Side-chain choices in a minibinder against Marinobacter nauticus ribonuclease P protein

A phenylalanine on one of the target's helices was the landmark of this site, with aromatic and aliphatic side chains from the binder's sheet gathered around it. The target was the protein component of ribonuclease P from Marinobacter nauticus, and the binder was an 83-residue minibinder. All structures and binding outcomes here were computed by a structure prediction model, and none was measured in an experiment.

Target sequence: MKALTFPKSHRLLKPSDYSRVFNDVTLKVPHRNFLILASANSLGHARVGLIFSKKNLRLAVQRNRIKRQVRETFRLQPDLPGLDIIVLGRQGLDRLDNDTVRSSLNDLWHRVKKKYRQSTPDQSVGNPRGTE

Starting design: SLDEEVDYLARRLRVLAGSFGYKVWAFGPTLVIDYDGEIVSFSAPTAEDIFEEANAWMAERGLDLRGSLEEADRILEELERLQ

That phenylalanine, target Phe22, was met by Trp25 and Phe27 from the binder's first strand, Val32 from the second and Ile39 from the third. The binder's second helix ran past target Lys54 and Lys55. Each step below made a substitution in the template, meaning the best design up to that point, and was judged against it.

1. Val40Leu lengthened a side chain on the binder's third strand that only grazed target Ile51. Predicted affinity stayed about level, and the template kept valine. The leucine brushed target Ile51, Phe52 and Lys54 without settling against any of them, so its extra carbon probably buried little surface.

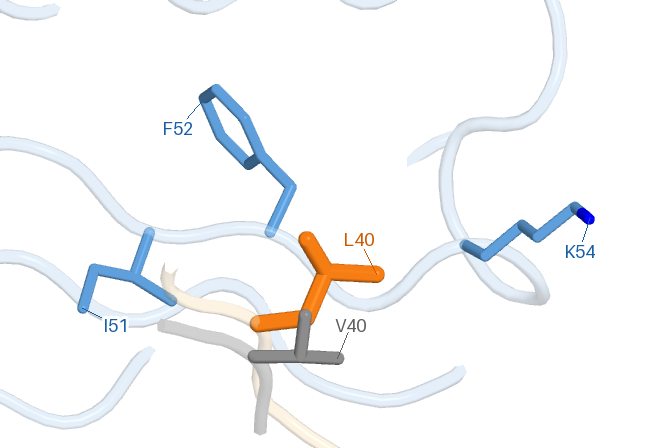
Val40Leu beside target Ile51, Phe52 and Lys54, with the old side chain in gray, the new one in orange and target residues in blue. Dashes in these pictures mark polar contacts in a single prediction; the text goes by what most predictions agree on, which may be fewer bonds.

2. Ser43Glu changed a binder loop residue that had been in marginal contact with target Arg90. Predicted affinity rose, and this variant became the template. The glutamate formed a salt bridge with Arg90, and binder Ser41 now rested against target Leu88. A longer, negatively charged side chain likely suited an arginine that serine could hardly reach.

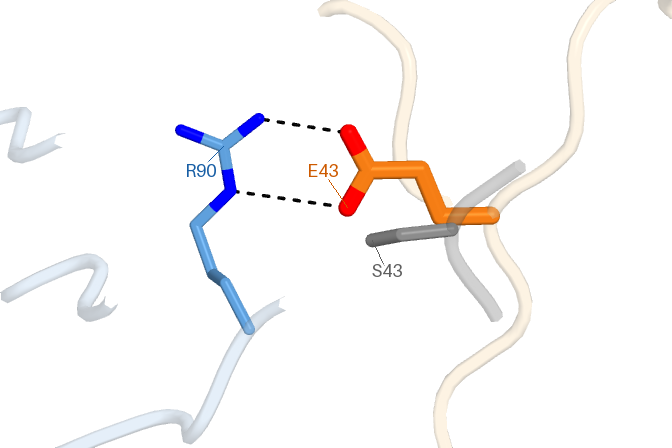
Ser43Glu with target Arg90.

3. Trp25His put a smaller ring on the first strand, where tryptophan had covered target Ser19 and Phe22 and hydrogen-bonded to Asn23. Predicted affinity fell sharply, and the substitution was dropped. Histidine retained only the contact with Phe22, presumably because its ring could not span the stretch of helix that the indole had.

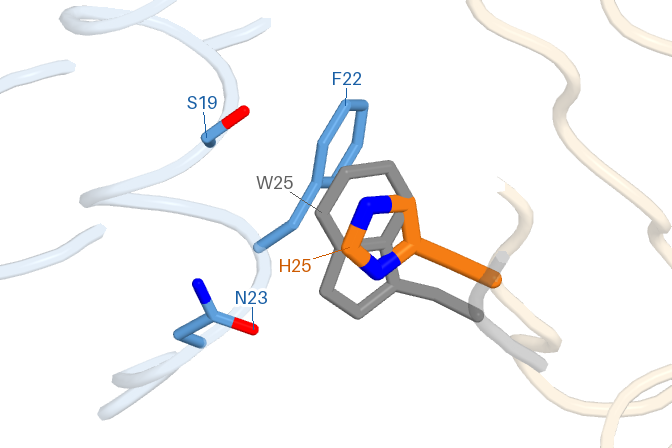
Trp25His facing target Ser19, Phe22 and Asn23.

4. Ile39Lys introduced a charge on the third strand, where isoleucine had nestled among target Pro15, Tyr18, Phe22 and Ile51. The result was a large decrease in predicted affinity, so isoleucine stayed. Lysine kept only Tyr18 and Ile51, and binder Ser41 left target Leu88. New contacts from binder Lys23 to target Ser19 and binder Phe42 to target Lys55 did not compensate. A flexible, charged chain was probably a poor filling for this hydrophobic patch.

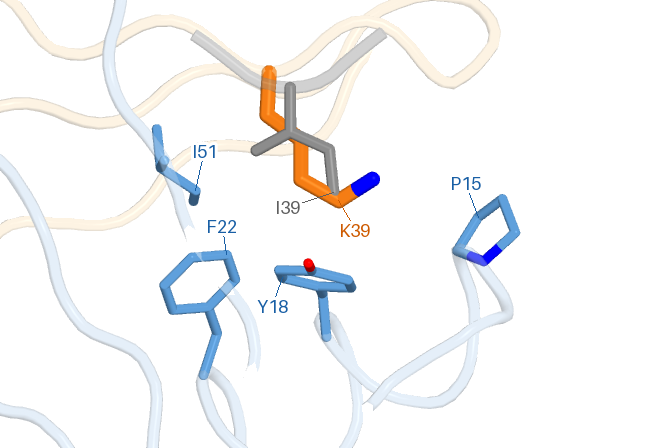
Ile39Lys among target Pro15, Tyr18, Phe22 and Ile51.

5. Glu53Ser removed an acid from the binder's second helix that had formed a salt bridge with target Lys55. Predicted affinity hardly moved, and the template was unchanged. Serine made only glancing contact with the lysine. The bridge seemed to be worth little, as often happens when water competes for both charges.

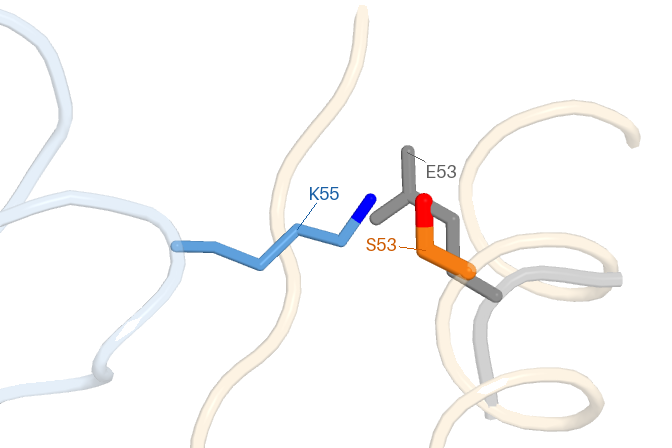
Glu53Ser next to target Lys55.

6. Phe27Tyr added a hydroxyl to the first-strand ring that lay against target Phe22, Val25 and Leu37. Predicted affinity decreased, and phenylalanine was retained. Tyrosine preserved that packing and added a hydrogen bond to the backbone of Phe22, so the contacts alone did not explain the loss. Stripping water from the hydroxyl may have cost more than the bond returned.

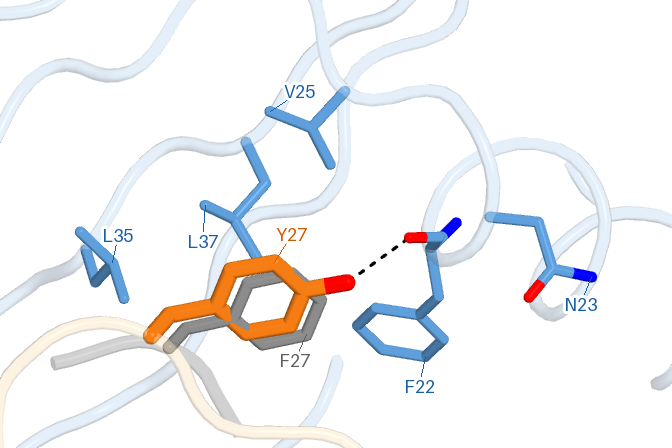
Phe27Tyr with target Phe22, Asn23, Val25, Leu35 and Leu37.

7. Phe27Val replaced the same ring, and its broad contact with target Phe22, Val25 and Leu37, with a small branched side chain. Predicted affinity fell steeply, and the variant was set aside. The model could no longer place the binder reliably. Hydrophobic character alone was apparently insufficient without the reach and flat face of a ring.

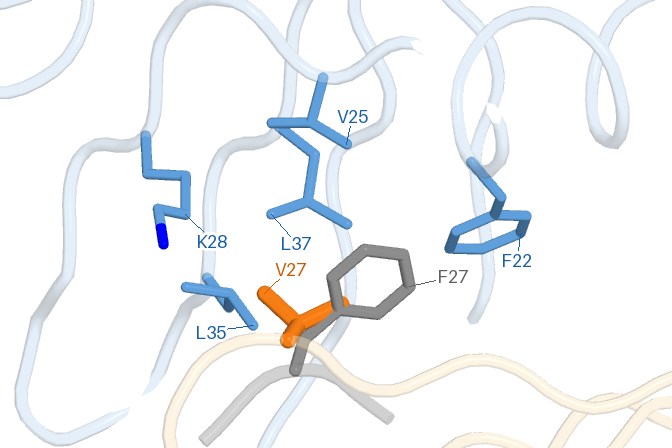
Phe27Val and target Phe22, Val25, Lys28, Leu35 and Leu37.

8. Trp25Ser took away the indole that had engaged target Ser19, Phe22 and Asn23. A large fall in predicted affinity followed, leaving the template as it was. No trustworthy binding arrangement emerged, so there were no new contacts to interpret. Together with the histidine result, this suggested that the position needed a large surface.

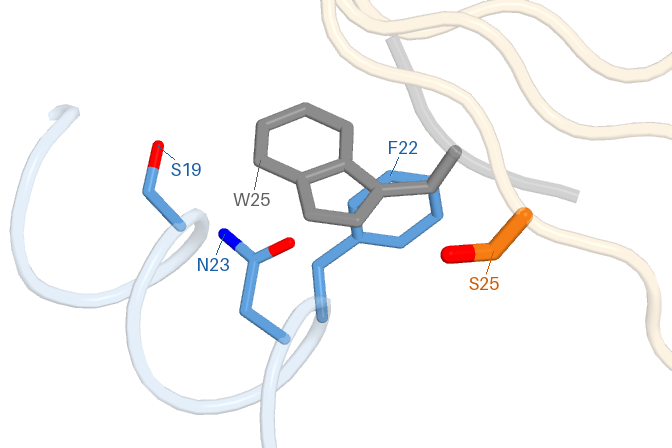
Trp25Ser with target Ser19, Phe22 and Asn23.

9. Arg61Glu reversed a charge on the binder's second helix, where arginine had sat close to the similarly positive target Lys54. Predicted affinity fell, and arginine stayed. The glutamate found no stable partner on the target, so the apparent repulsion was removed without a salt bridge taking its place. The contacts did not account for the decrease, though arginine may have helped support the binder's own fold.

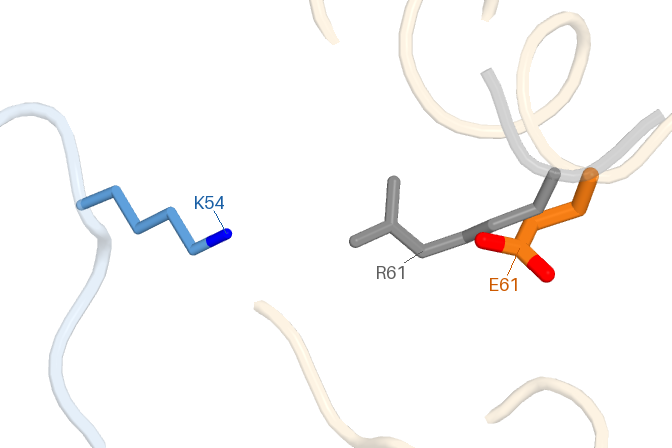
Arg61Glu and target Lys54.

10. Ile39Val trimmed one carbon from the side chain that touched target Pro15, Tyr18, Phe22 and Ile51. Predicted affinity decreased greatly, and the template kept isoleucine. Valine still reached Phe22 and Ile51 but lost Pro15 and Tyr18. Since valine is also hydrophobic and well suited to a strand, the likely problem was incomplete filling of the patch.

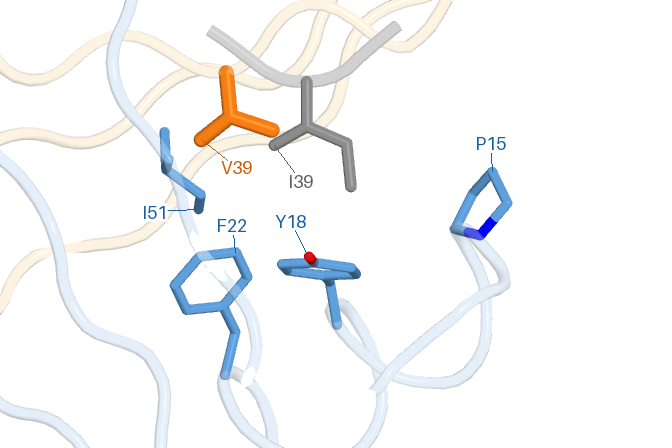
Ile39Val among target Pro15, Tyr18, Phe22 and Ile51.

11. Trp25Tyr offered another aromatic side chain in place of the tryptophan against target Ser19, Phe22 and Asn23. Predicted affinity fell, and tyrosine was not carried forward. It held on to Phe22 alone, although binder Lys23 gained a hydrogen bond to target Ser19 and binder Phe42 met target Lys55. The loss was milder than with histidine or serine, consistent with a larger ring replacing more of the indole.

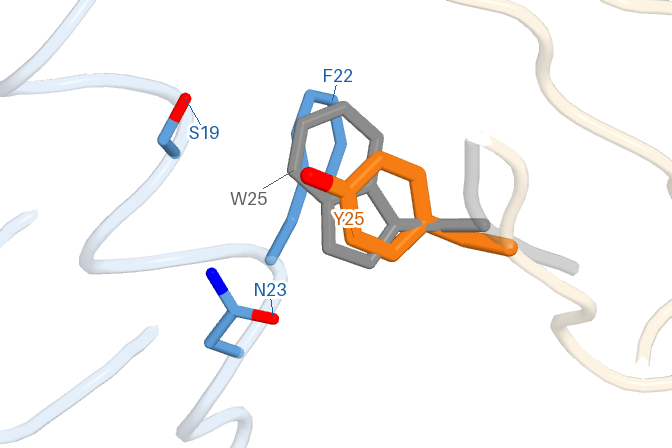
Trp25Tyr facing target Ser19, Phe22 and Asn23.

12. Glu53Tyr exchanged the salt-bridge partner of target Lys55 for an aromatic residue. There was no clear change in predicted affinity, so glutamate remained. Tyrosine leaned against the lysine, while binder Ser41 lost its contact with target Leu88. With an acid, a small polar residue and a ring all faring alike, this position appeared tolerant.

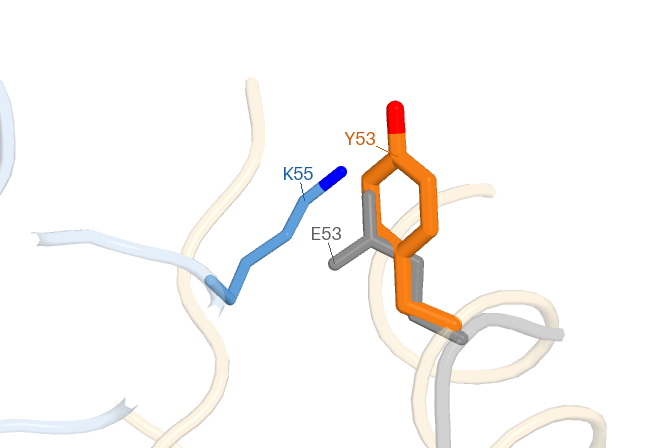
Glu53Tyr next to target Lys55.

13. Arg61Asp placed a short acid where the binder's arginine had approached target Lys54. Predicted affinity fell heavily, and the substitution was discarded. The prediction gave no dependable placement for the binder. Aspartate favors helices less than glutamate does, which might explain why it fared worse, but no contacts were available to support that idea.

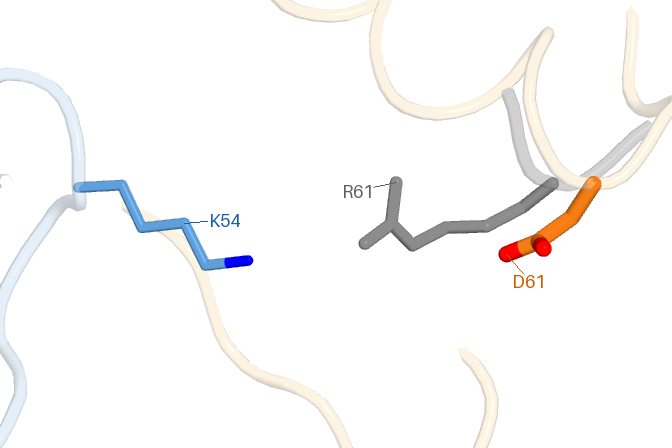
Arg61Asp and target Lys54.

14. Thr30Ile changed a second-strand residue that lay against target Leu88. Predicted affinity increased greatly, making this the new template. Isoleucine kept Leu88 and extended to target Arg90. Binder Ser41 also gained hydrogen bonds to the backbone of target Phe52 and Ser53, including a backbone-to-backbone bond with Phe52, and binder Arg61 was no longer near target Lys54. Isoleucine retains threonine's strand-friendly branching with more nonpolar surface, and it may have seated the sheet more closely against the target.

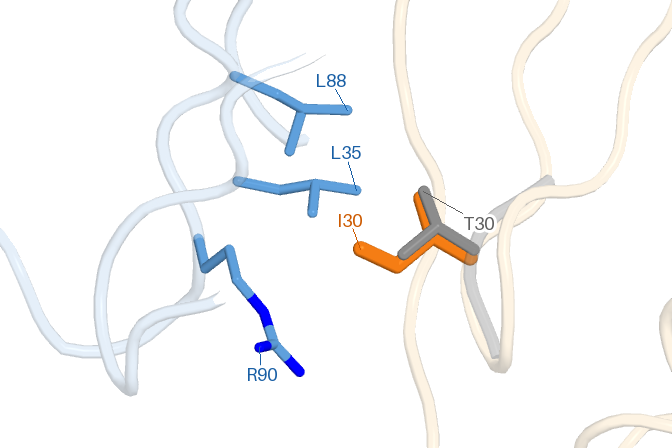
Thr30Ile with target Leu35, Leu88 and Arg90.

15. Phe27Lys put a positive charge where the binder's ring had contacted target Phe22, Val25 and Leu37. The decrease in predicted affinity was large, and phenylalanine stayed. The binder's position on the target became uncertain. Lysine probably both gave up the ring's packing and brought a charge to a surface with little to stabilize it.

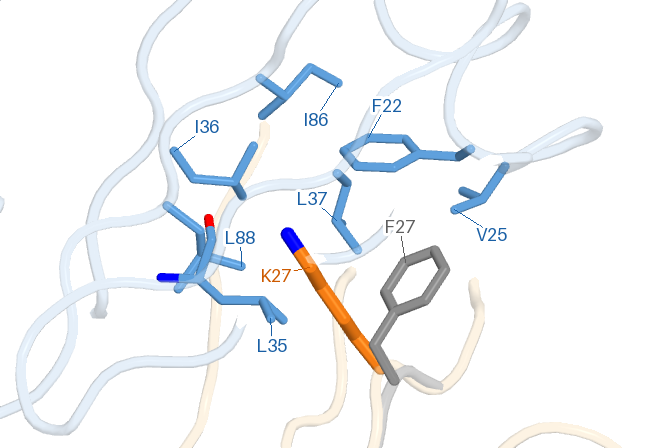
Phe27Lys, laid onto the earlier design's pose, with target Phe22, Val25, Leu35, Ile36, Leu37, Ile86 and Leu88.

16. Glu43Asp shortened the loop acid that paired with target Arg90. Predicted affinity decreased, so the template kept glutamate. Aspartate maintained the salt bridge and added hydrogen bonds to target Asn56 and the backbone of Gln91. However, binder Ile30 shifted from target Leu88 to Leu35, binder Val40 shifted from target Lys54 to Ser53, and the backbone pairing of binder Ser41 with target Phe52 disappeared. The shorter acid may have pulled its neighbors out of position.

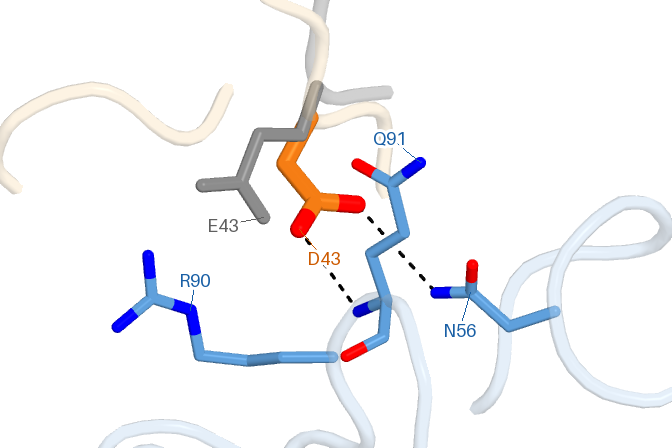
Glu43Asp with target Asn56, Arg90 and Gln91.

17. Asp34Met replaced a second-strand acid that only skimmed target Pro15 and Ser19. Predicted affinity rose, and methionine joined the template. It packed against both residues, although binder Ser41 lost hydrogen bonds to the backbone of target Phe52 and Lys54. A long, uncharged side chain likely matched the proline ring better than a short carboxylate that prefers water.

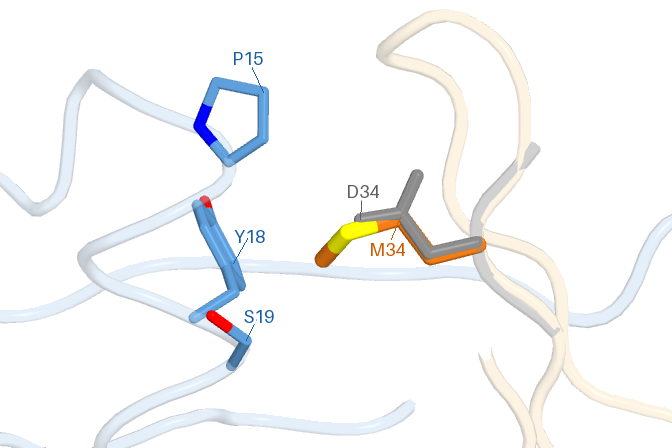
Asp34Met beside target Pro15, Tyr18 and Ser19.

18. Glu43Asp was tried on the template that now carried Met34, where glutamate still formed its salt bridge with target Arg90. Predicted affinity fell again, and glutamate was kept. This time aspartate touched target Arg90 and Gln91 and hydrogen-bonded to the Gln91 backbone, but made no salt bridge. Binder Ile30 moved to target Leu35, and both it and binder Ser41 lost target Leu88. The recurring shift suggested that the acid's length mattered along with its charge.

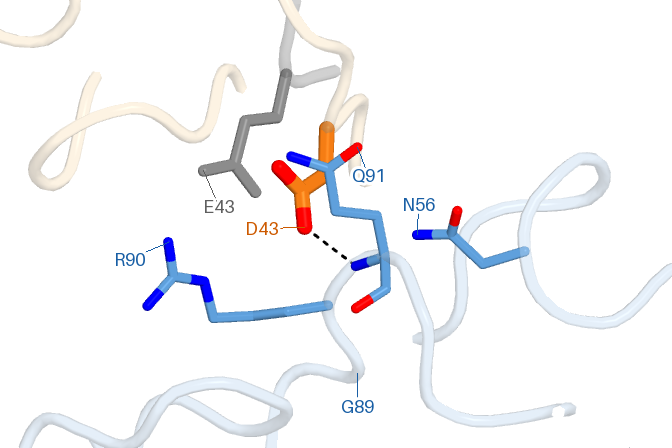
Glu43Asp with target Asn56, Gly89, Arg90 and Gln91.

The best design overall was the one from step 17, carrying Thr30Ile+Asp34Met+Ser43Glu, and its predicted affinity was far above that of the starting design.

Final design: SLDEEVDYLARRLRVLAGSFGYKVWAFGPILVIMYDGEIVSFEAPTAEDIFEEANAWMAERGLDLRGSLEEADRILEELERLQ

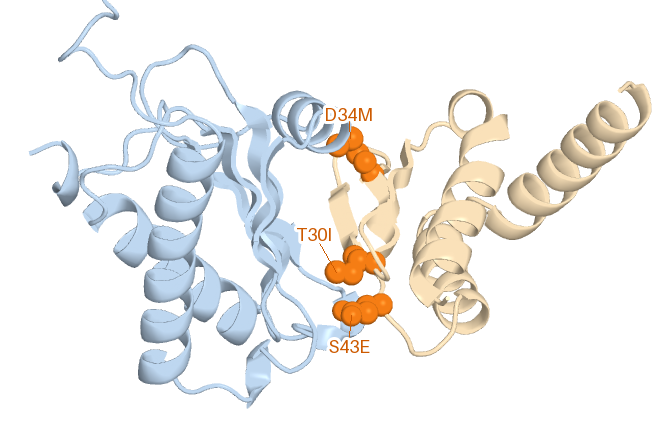
The whole final complex, with the target in pale blue, the binder in pale orange and the side chains that differ from the start as orange spheres.

In this confidently modelled interface, the predictions favored a closely fitted hydrophobic cluster around target Phe22. Binder position 25 did best with tryptophan, which also reached target Ser19 and Asn23. Position 27 did best with an unadorned phenylalanine ring against target Val25 and Leu37, and position 39 with the full length of isoleucine against target Tyr18 and Ile51. Binder Val32 completed the cluster but was never varied.

Around that core, the predictions favored nonpolar reach, with binder Ile30 against target Leu88 and Arg90 and binder Met34 against target Pro15 and Ser19. At position 43 they preferred glutamate, an acid apparently long enough to pair with Arg90 without displacing its neighbors. Binder Ser41 contacted target Ser53 and Leu88, and binder Glu60 formed a salt bridge with target Lys54, but neither position was tested directly. Positions 40 and 53 were indifferent to the substitutions tried.

The predictions disfavored smaller or more polar side chains at binder positions 25, 27 and 39, aspartate at 43, and either acid at 61. They also argued against judging a substitution by an added hydrogen bond or a removed charge repulsion alone, since each of those could accompany a fall in predicted affinity.